A phenylalanine on an exposed helix, with an isoleucine and a methionine beside it, marks the binding site on this target, the nucleoside diphosphate kinase regulator from Betaproteobacteria. Charged side chains surround this small hydrophobic patch.

The target sequence is: MRSDYIIMGDADFIRLMALNPEPQLRAELEGAVVMATSAVPAGVVTLNSRVRYIDDATGVSREIVIVYPTEADAAAGKVSVLAPVGSALIGLSVGEQIDWTFPDGRRIRLRVEDVLTDA

The starting design is an 86-residue minibinder: SREEQARRLVEFLRELVRRLDEEGAKAAIEYMKEQVPRLPPEQAELRSKLEPIVRALEEDYGKPGKEAFVRQLLRSVADYLEELAQ

Predicted complex (target, then binder):
Amino acid sequence: MRSDYIIMGDADFIRLMALNPEPQLRAELEGAVVMATSAVPAGVVTLNSRVRYIDDATGVSREIVIVYPTEADAAAGKVSVLAPVGSALIGLSVGEQIDWTFPDGRRIRLRVEDVLTDA
Amino acid sequence: SREEQARRLVEFLRELVRRLDEEGAKAAIEYMKEQVPRLPPEQAELRSKLEPIVRALEEDYGKPGKEAFVRQLLRSVADYLEELAQ
Repeated sequence: MRSDYIIMGDADFIRLMALNPEPQLRAELEGAVVMATSAVPAGVVTLNSRVRYIDDATGVSREIVIVYPTEADAAAGKVSVLAPVGSALIGLSVGEQIDWTFPDGRRIRLRVEDVLTDA
Repeated sequence: SREEQARRLVEFLRELVRRLDEEGAKAAIEYMKEQVPRLPPEQAELRSKLEPIVRALEEDYGKPGKEAFVRQLLRSVADYLEELAQ
């Protein structure tokens, strides 16, 4: 089940808008509930979150860290927020899922299983 | 100096908010268009983030269905400047 909106801190909102995101991520940002960074609940996927998610089509669970594009490192499991999986998951809460459409028309359905936050 | 940079950010923030609240989104956007290119070199990172924001605001201002987003984006810029000024 998914809320009608994503949740985001002001700093991340500005950072993501500054990246000139593709239309689908832009639409998610346009509908976001934006709040002070310190007010973002712990179970929300944010930049630098370690996220465990499942691809519903395959049943495969993955764990990644969603990062700013310049910090992406596939070998370290760091996925750019502008990459499809990163864009799909940013701002979701634990237990939520989303259908994401790639620019080529391909679709995936992802579900957030856990957000692992180090203090 | 860091004191002068913080003062400039506070003044940018105050005038942005004043224009948004008292004159509307267009006045706030015009203020950003004037000020963002004139940010000094020590604030180049801020300039690089705000330039695409100004373009997004210009693109969407006046479009049906985009008014709330434009105002949210302007408010988020103000909140971002406030965080940086601390």

All the structures and effects described here are predictions from a model, and none has been tested in an experiment.

At the start, the binder's helix 4 lays Phe69, Gln72, Leu73, Ser76 and Tyr80 across the target's Phe13, Ile14 and Met17, while its helix 3 covers the target's Met17 and Ala18. At one edge, binder Asp60 and Lys66 form salt bridges with target Arg26 and Glu30, respectively. Each step makes one mutation in the current lead, meaning the best design so far, and is judged against it.

The first step puts arginine in place of the binder's Gln72, on helix 4. Given this mutation, the model expects diminished binding. The glutamine rests against the target's Phe13 and Val34. The variant cannot be placed reliably on the target, so what the longer, charged side chain does there is unclear.

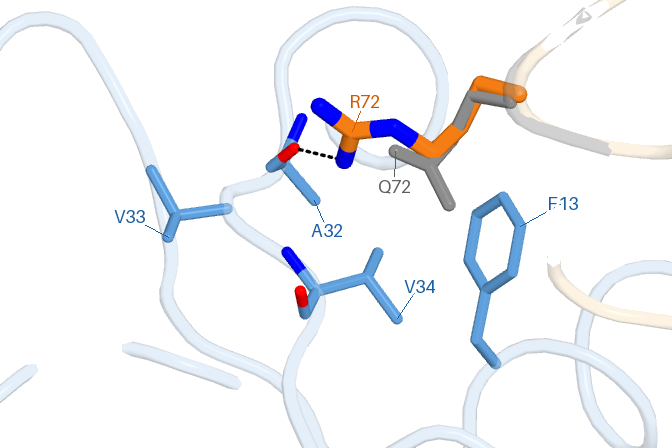
Arginine in place of Gln72 near target Phe13, Ala32, Val33 and Val34, with the old side chain gray, the new one orange and the target's residues blue. Each close-up shows one of several predicted models, with close polar atoms joined by dashes; the text goes by what most predictions agree on, which may be fewer bonds.

With tryptophan in place of Gln72, the complex is predicted to hold together far less tightly than with the current lead. Again no dependable arrangement emerges. The rigid double ring may be too large for the space beside the target's Phe13 and Val34.

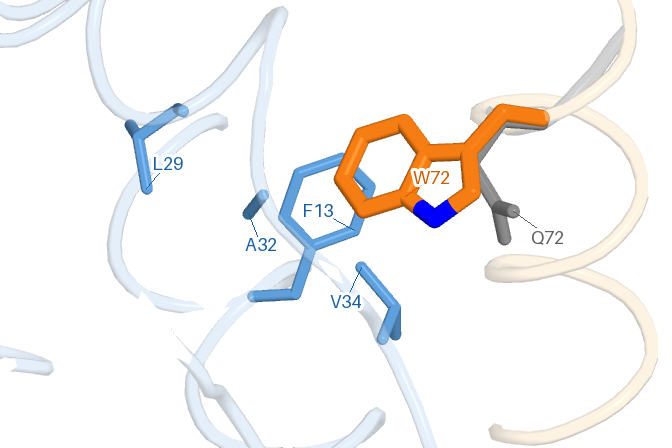
Tryptophan in place of Gln72, overlaid on the earlier design's pose, with target Phe13, Leu29, Ala32 and Val34.

Next comes arginine in place of Asp79, farther along helix 4. Predicted binding strength for this variant is higher than for the current lead. The aspartate lies against the target's Asp10, putting two negative charges together. Arginine keeps that contact and forms a salt bridge, so the gain probably comes from turning repulsion into attraction. This variant becomes the current lead.

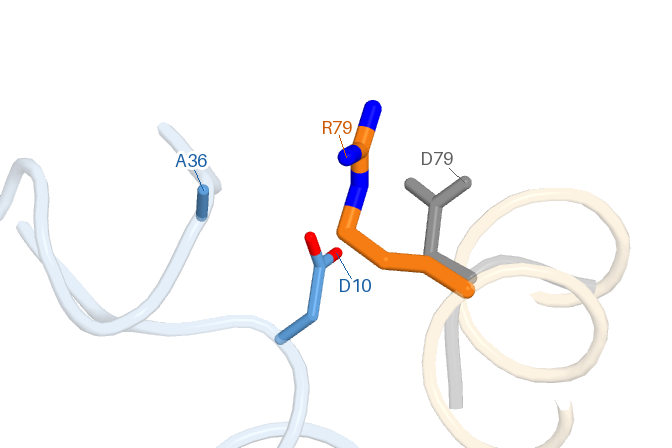
Arginine in place of Asp79, with target Asp10 and Ala36.

According to the prediction, tryptophan in place of Leu73 makes the binder far worse at holding the target. This helix 4 leucine sits on the target's Phe13 and Met17, in the middle of the patch. The variant has no trustworthy bound structure, though a plausible reading is that so central a position cannot absorb the extra bulk.

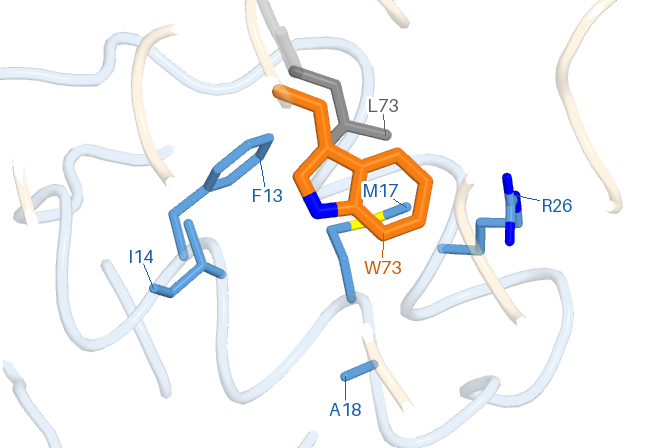
Tryptophan in place of Leu73, with target Phe13, Ile14, Met17, Ala18 and Arg26.

What asparagine in place of Ser76 does to modelled binding is weaken it greatly. The serine, also on helix 4, hydrogen-bonds to the target's Asp10 while tucking against its Phe13 and Ile14. Asparagine can form hydrogen bonds too, but it needs more room, which may be why the model cannot settle on a complex.

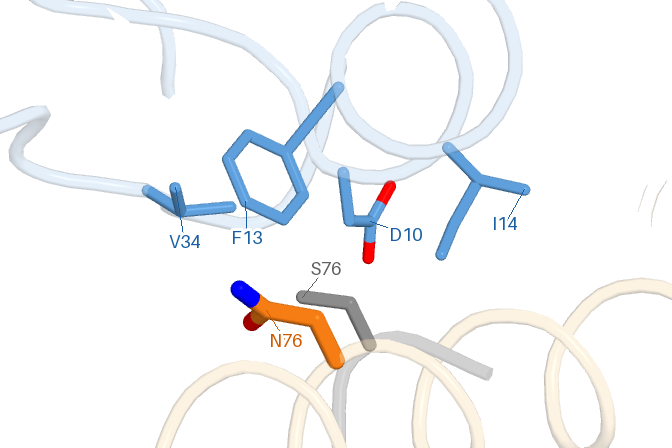
Asparagine in place of Ser76, with target Asp10, Phe13, Ile14 and Val34.

Given histidine in place of Lys66, early in helix 4, the model expects sharply diminished binding. Lysine lies along the target's Glu30 and pairs with its charge. Histidine, shorter and mostly uncharged at neutral pH, only grazes that glutamate. Binder Ser76 gains some packing against target Asp10, apparently too little to repay the lost salt bridge.

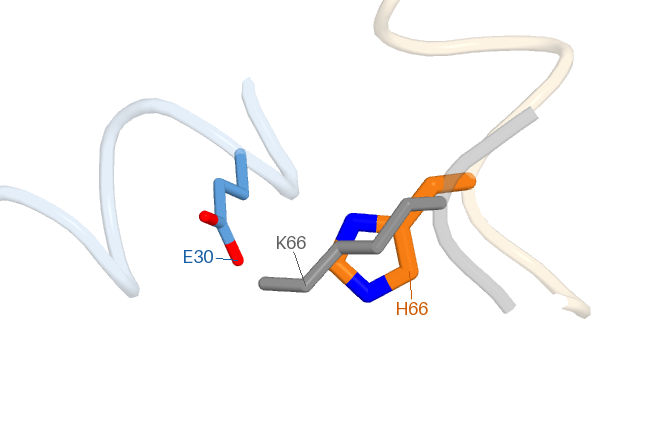
Histidine in place of Lys66, with target Glu30.

Arginine in place of Gln72 now returns, this time alongside the binder's Arg79. The complex is predicted to be less tight than the current lead's. The new arginine hydrogen-bonds to the backbone of target Glu30 and still meets target Val34, but gives up glutamine's contact with target Phe13. Binder Phe69 also loses touch with target Arg26. The added bond seems to be worth less than the packing it costs.

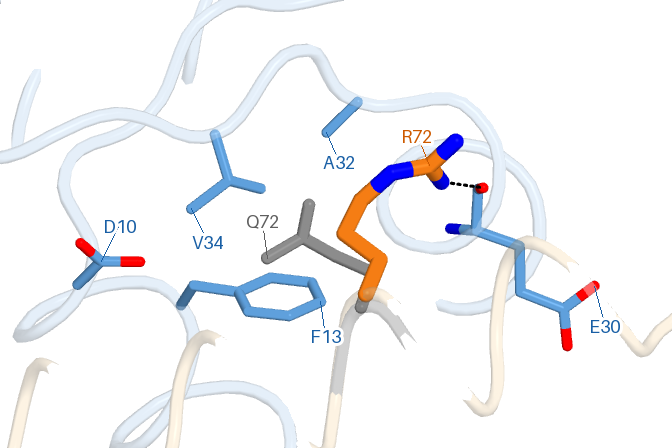
Arginine in place of Gln72, with target Asp10, Phe13, Glu30, Ala32 and Val34.

For the variant with phenylalanine in place of Leu73, computed binding strength is far lower than for the current lead. The model offers no reliable picture of what replaces leucine's contacts with target Phe13 and Met17. Both aromatic replacements fare badly, suggesting that hydrophobicity is not enough here and that size and shape must also match.

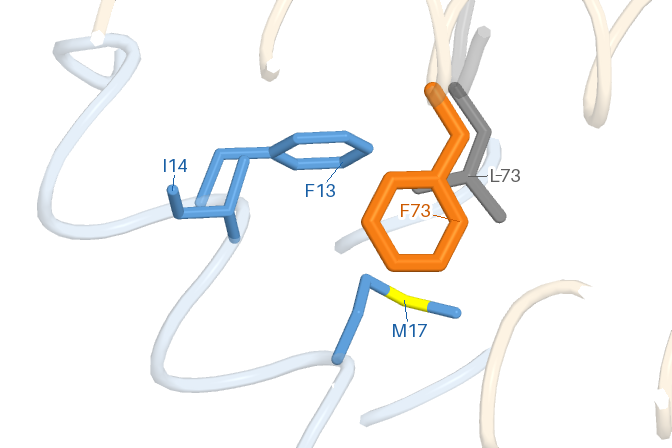
Phenylalanine in place of Leu73, with target Phe13, Ile14 and Met17.

According to the prediction, proline in place of the binder's Ala25 makes it better at holding the target. The position lies in helix 2, and neither residue makes lasting contact with the target, so the contacts do not explain the gain. Proline restricts the backbone and might steady the fold, but that is conjecture. The mutation joins Arg79 in the current lead.

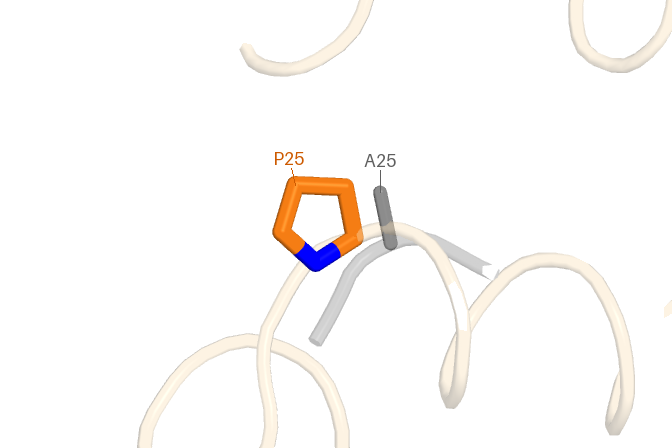
Proline in place of the binder's Ala25, with no target residue near enough to draw.

What isoleucine in place of Ala56 does to predicted binding is weaken it. From helix 3, the alanine only brushes the target's Met17 and Arg26. Isoleucine makes fuller contact with that methionine, but binder Leu73 loses its own hold on it. Binder Phe69 also parts from target Phe13, and binder Lys49 from target Ala18, while binder Lys66 ends up near the like charge of target Arg26. Filling one gap appears to disturb the fit around it.

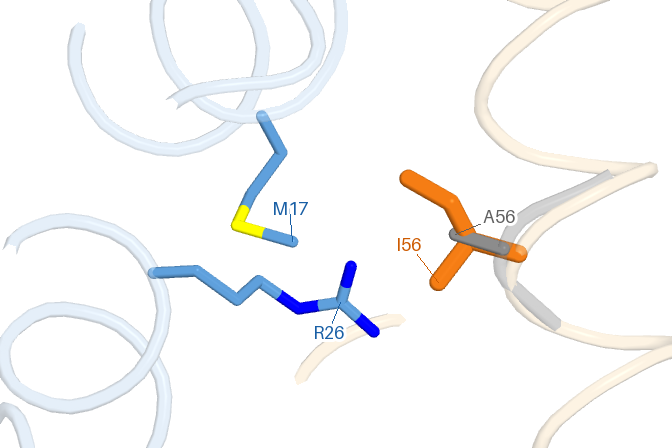
Isoleucine in place of Ala56, with target Met17 and Arg26.

Given arginine in place of Phe69, on helix 4, the model expects greatly diminished binding. In the current lead this ring spans the target's Phe13, Met17, Arg26 and Glu30. How the variant would sit is uncertain, but it probably suffers both from losing a broad nonpolar surface and from bringing a positive charge near target Arg26.

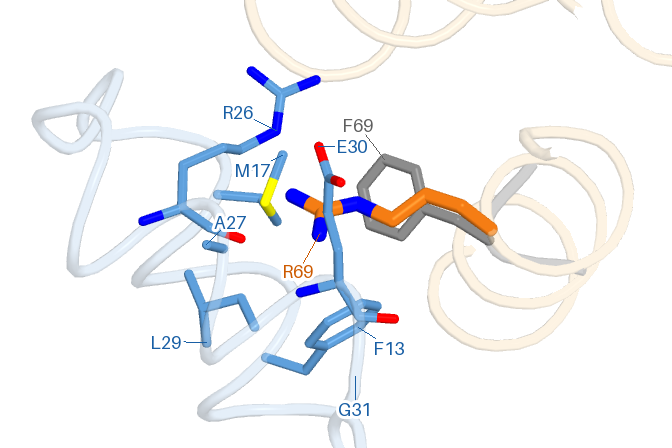
Arginine in place of Phe69, overlaid on the earlier design's pose, with target residues including Phe13, Met17, Arg26 and Glu30.

With isoleucine in place of Gln72, the modelled complex is less tight than the current lead's. Isoleucine touches the target's Phe13 and Val34 just as glutamine does, so the contacts alone do not account for the difference.

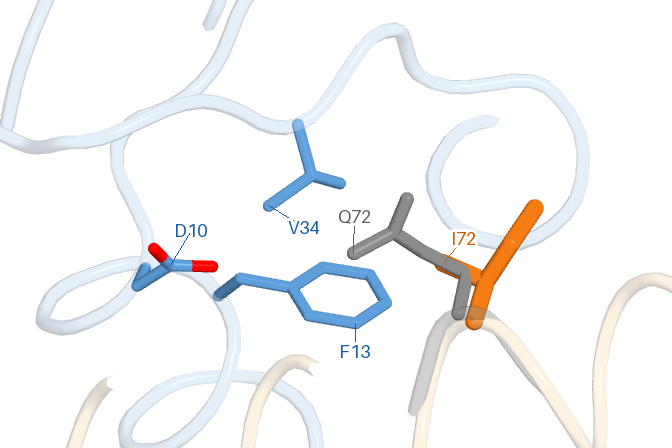
Isoleucine in place of Gln72, with target Asp10, Phe13 and Val34.

For the variant with glutamate in place of Gln72, predicted binding strength is far below that of the current lead. Glutamate keeps the contact with target Val34 but loses target Phe13. Binder Ser76 also loses its hydrogen bond to target Asp10, and binder Glu83 now lies close to that same acid. Because glutamate has nearly the shape of glutamine, the likely cause is its negative charge, on a target face that already carries Asp10 and Glu30.

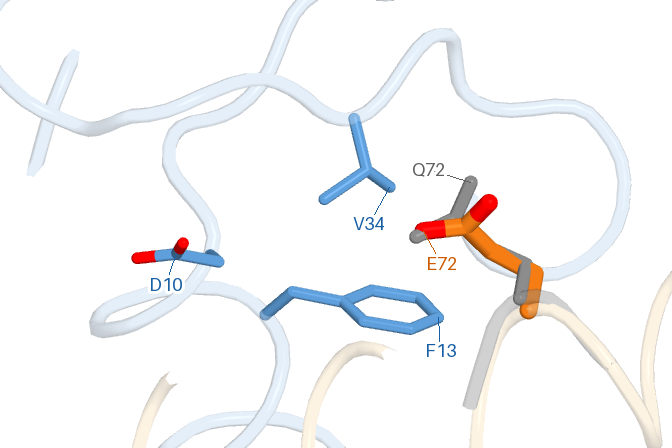
Glutamate in place of Gln72, with target Asp10, Phe13 and Val34.

According to the prediction, leucine in place of Gln72 makes the binder worse at holding the target. Like isoleucine, it preserves the contacts with target Phe13 and Val34, leaving no obvious cause. Taken together, the variants suggest that a slender, neutral, polar side chain suits this position better than a charged, bulky or purely hydrophobic one.

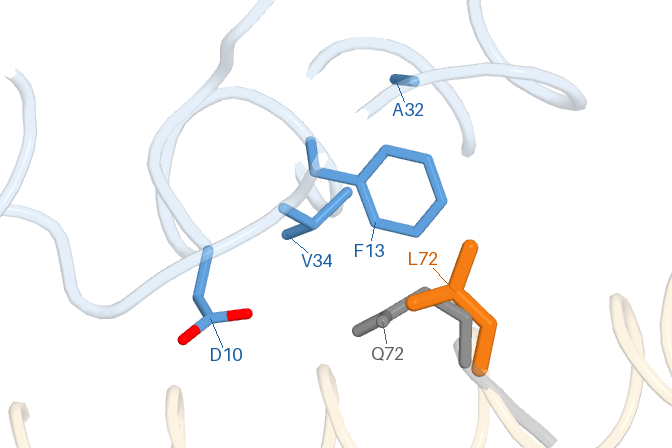
Leucine in place of Gln72, with target Asp10, Phe13, Ala32 and Val34.

What glutamate in place of Lys49, on helix 3, does to computed binding is strengthen it. The lysine leans on the target's Ala18, whereas glutamate forms a salt bridge with the target's Arg15. Elsewhere, binder Glu83 gains hydrogen bonds to the side chain and backbone of target Thr37, although it also sits near the like charge of target Asp10. The new charge pair is the most direct explanation, perhaps helped by those bonds. Glu49 is carried forward with Pro25 and Arg79 in the current lead.

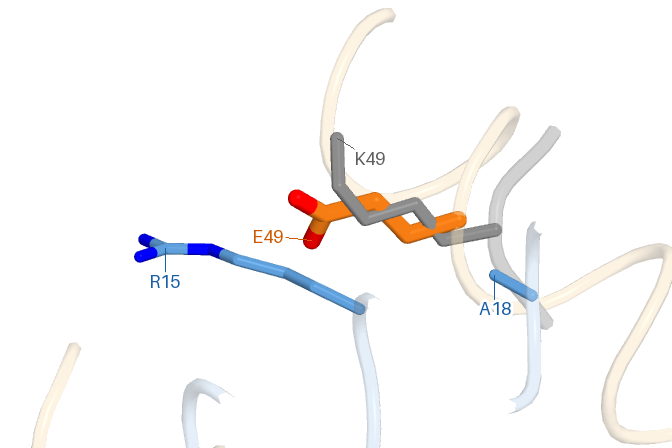
Glutamate in place of Lys49, with target Arg15 and Ala18.

Given methionine in place of Ala56, the model expects essentially unaltered binding. Methionine turns a glancing contact with target Met17 into real packing. In exchange, the binder's Ile53, Phe69 and Leu73 lose contact with the target's Ile14, Phe13 and Met17, respectively. As with isoleucine, added bulk seems to trade one contact for others, though the flexible methionine may be easier to accommodate. Alanine stays.

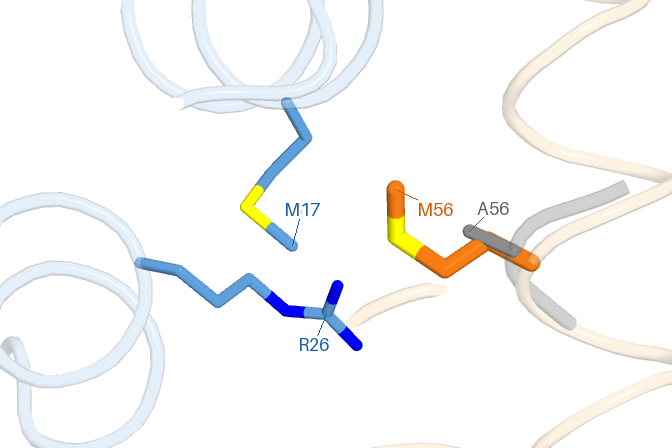
Methionine in place of Ala56, with target Met17 and Arg26.

With methionine in place of Glu83, near the end of helix 4, the complex is predicted to be about as tight as the current lead's. The hydrogen bonds to target Thr37 go, but so does the repulsion from target Asp10, and methionine settles against target Ala11. Binder Ser76 gains packing against target Asp10, while binder Ile53 loses target Ile14. These gains and losses appear to cancel, and glutamate stays.

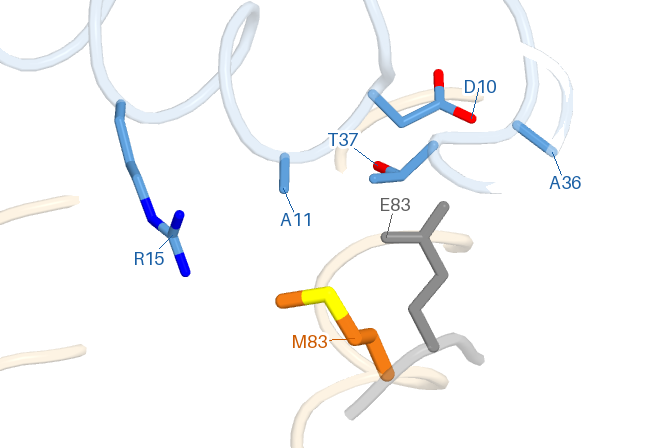
Methionine in place of Glu83, with target Asp10, Ala11, Arg15, Ala36 and Thr37.

The best design overall has proline in place of Ala25, glutamate in place of Lys49 and arginine in place of Asp79. It is predicted to bind far better than the starting design, and the model is confident in its interface.

Its sequence is: SREEQARRLVEFLRELVRRLDEEGPKAAIEYMKEQVPRLPPEQAELRSELEPIVRALEEDYGKPGKEAFVRQLLRSVARYLEELAQ

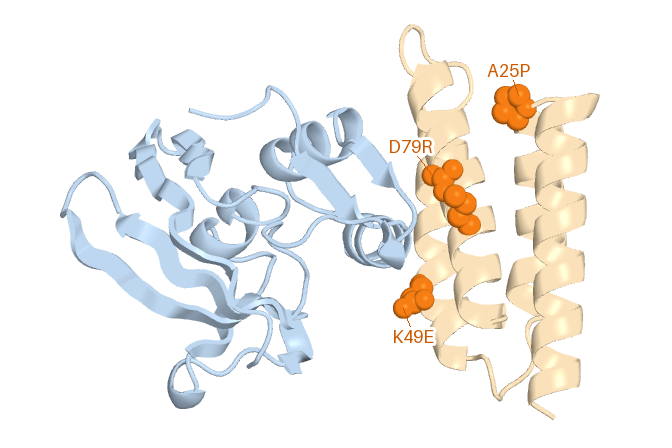
The whole final complex, with the target pale blue, the binder pale orange and the side chains that differ from the start as orange spheres.

The predictions favor a binder that covers the target's Phe13, Ile14 and Met17 with closely fitted side chains. Helix 4 carries most of this interface, with an aromatic ring at 69, a neutral glutamine at 72, an aliphatic leucine at 73 and a small hydrogen-bonding serine at 76. The binder's Pro52, Ile53 and Tyr80 extend the packing and its Asp60 pairs with target Arg26, although no step varies them. Around the rim, the predictions favor complementary charges: binder Glu49 for target Arg15, binder Lys66 for target Glu30 and binder Arg79 for target Asp10. Binder position 83 accepts glutamate or methionine, and proline at 25 helps from outside the interface.

The changes to avoid, on these predictions, are aromatic rings at binder position 73, a larger residue at 76, a positive charge at 69, loss of the charge at 66, and charged, bulky or purely hydrophobic replacements at 72. Enlarging the alanine at 56 brings no predicted benefit, apparently because the new contact comes at the expense of its neighbors.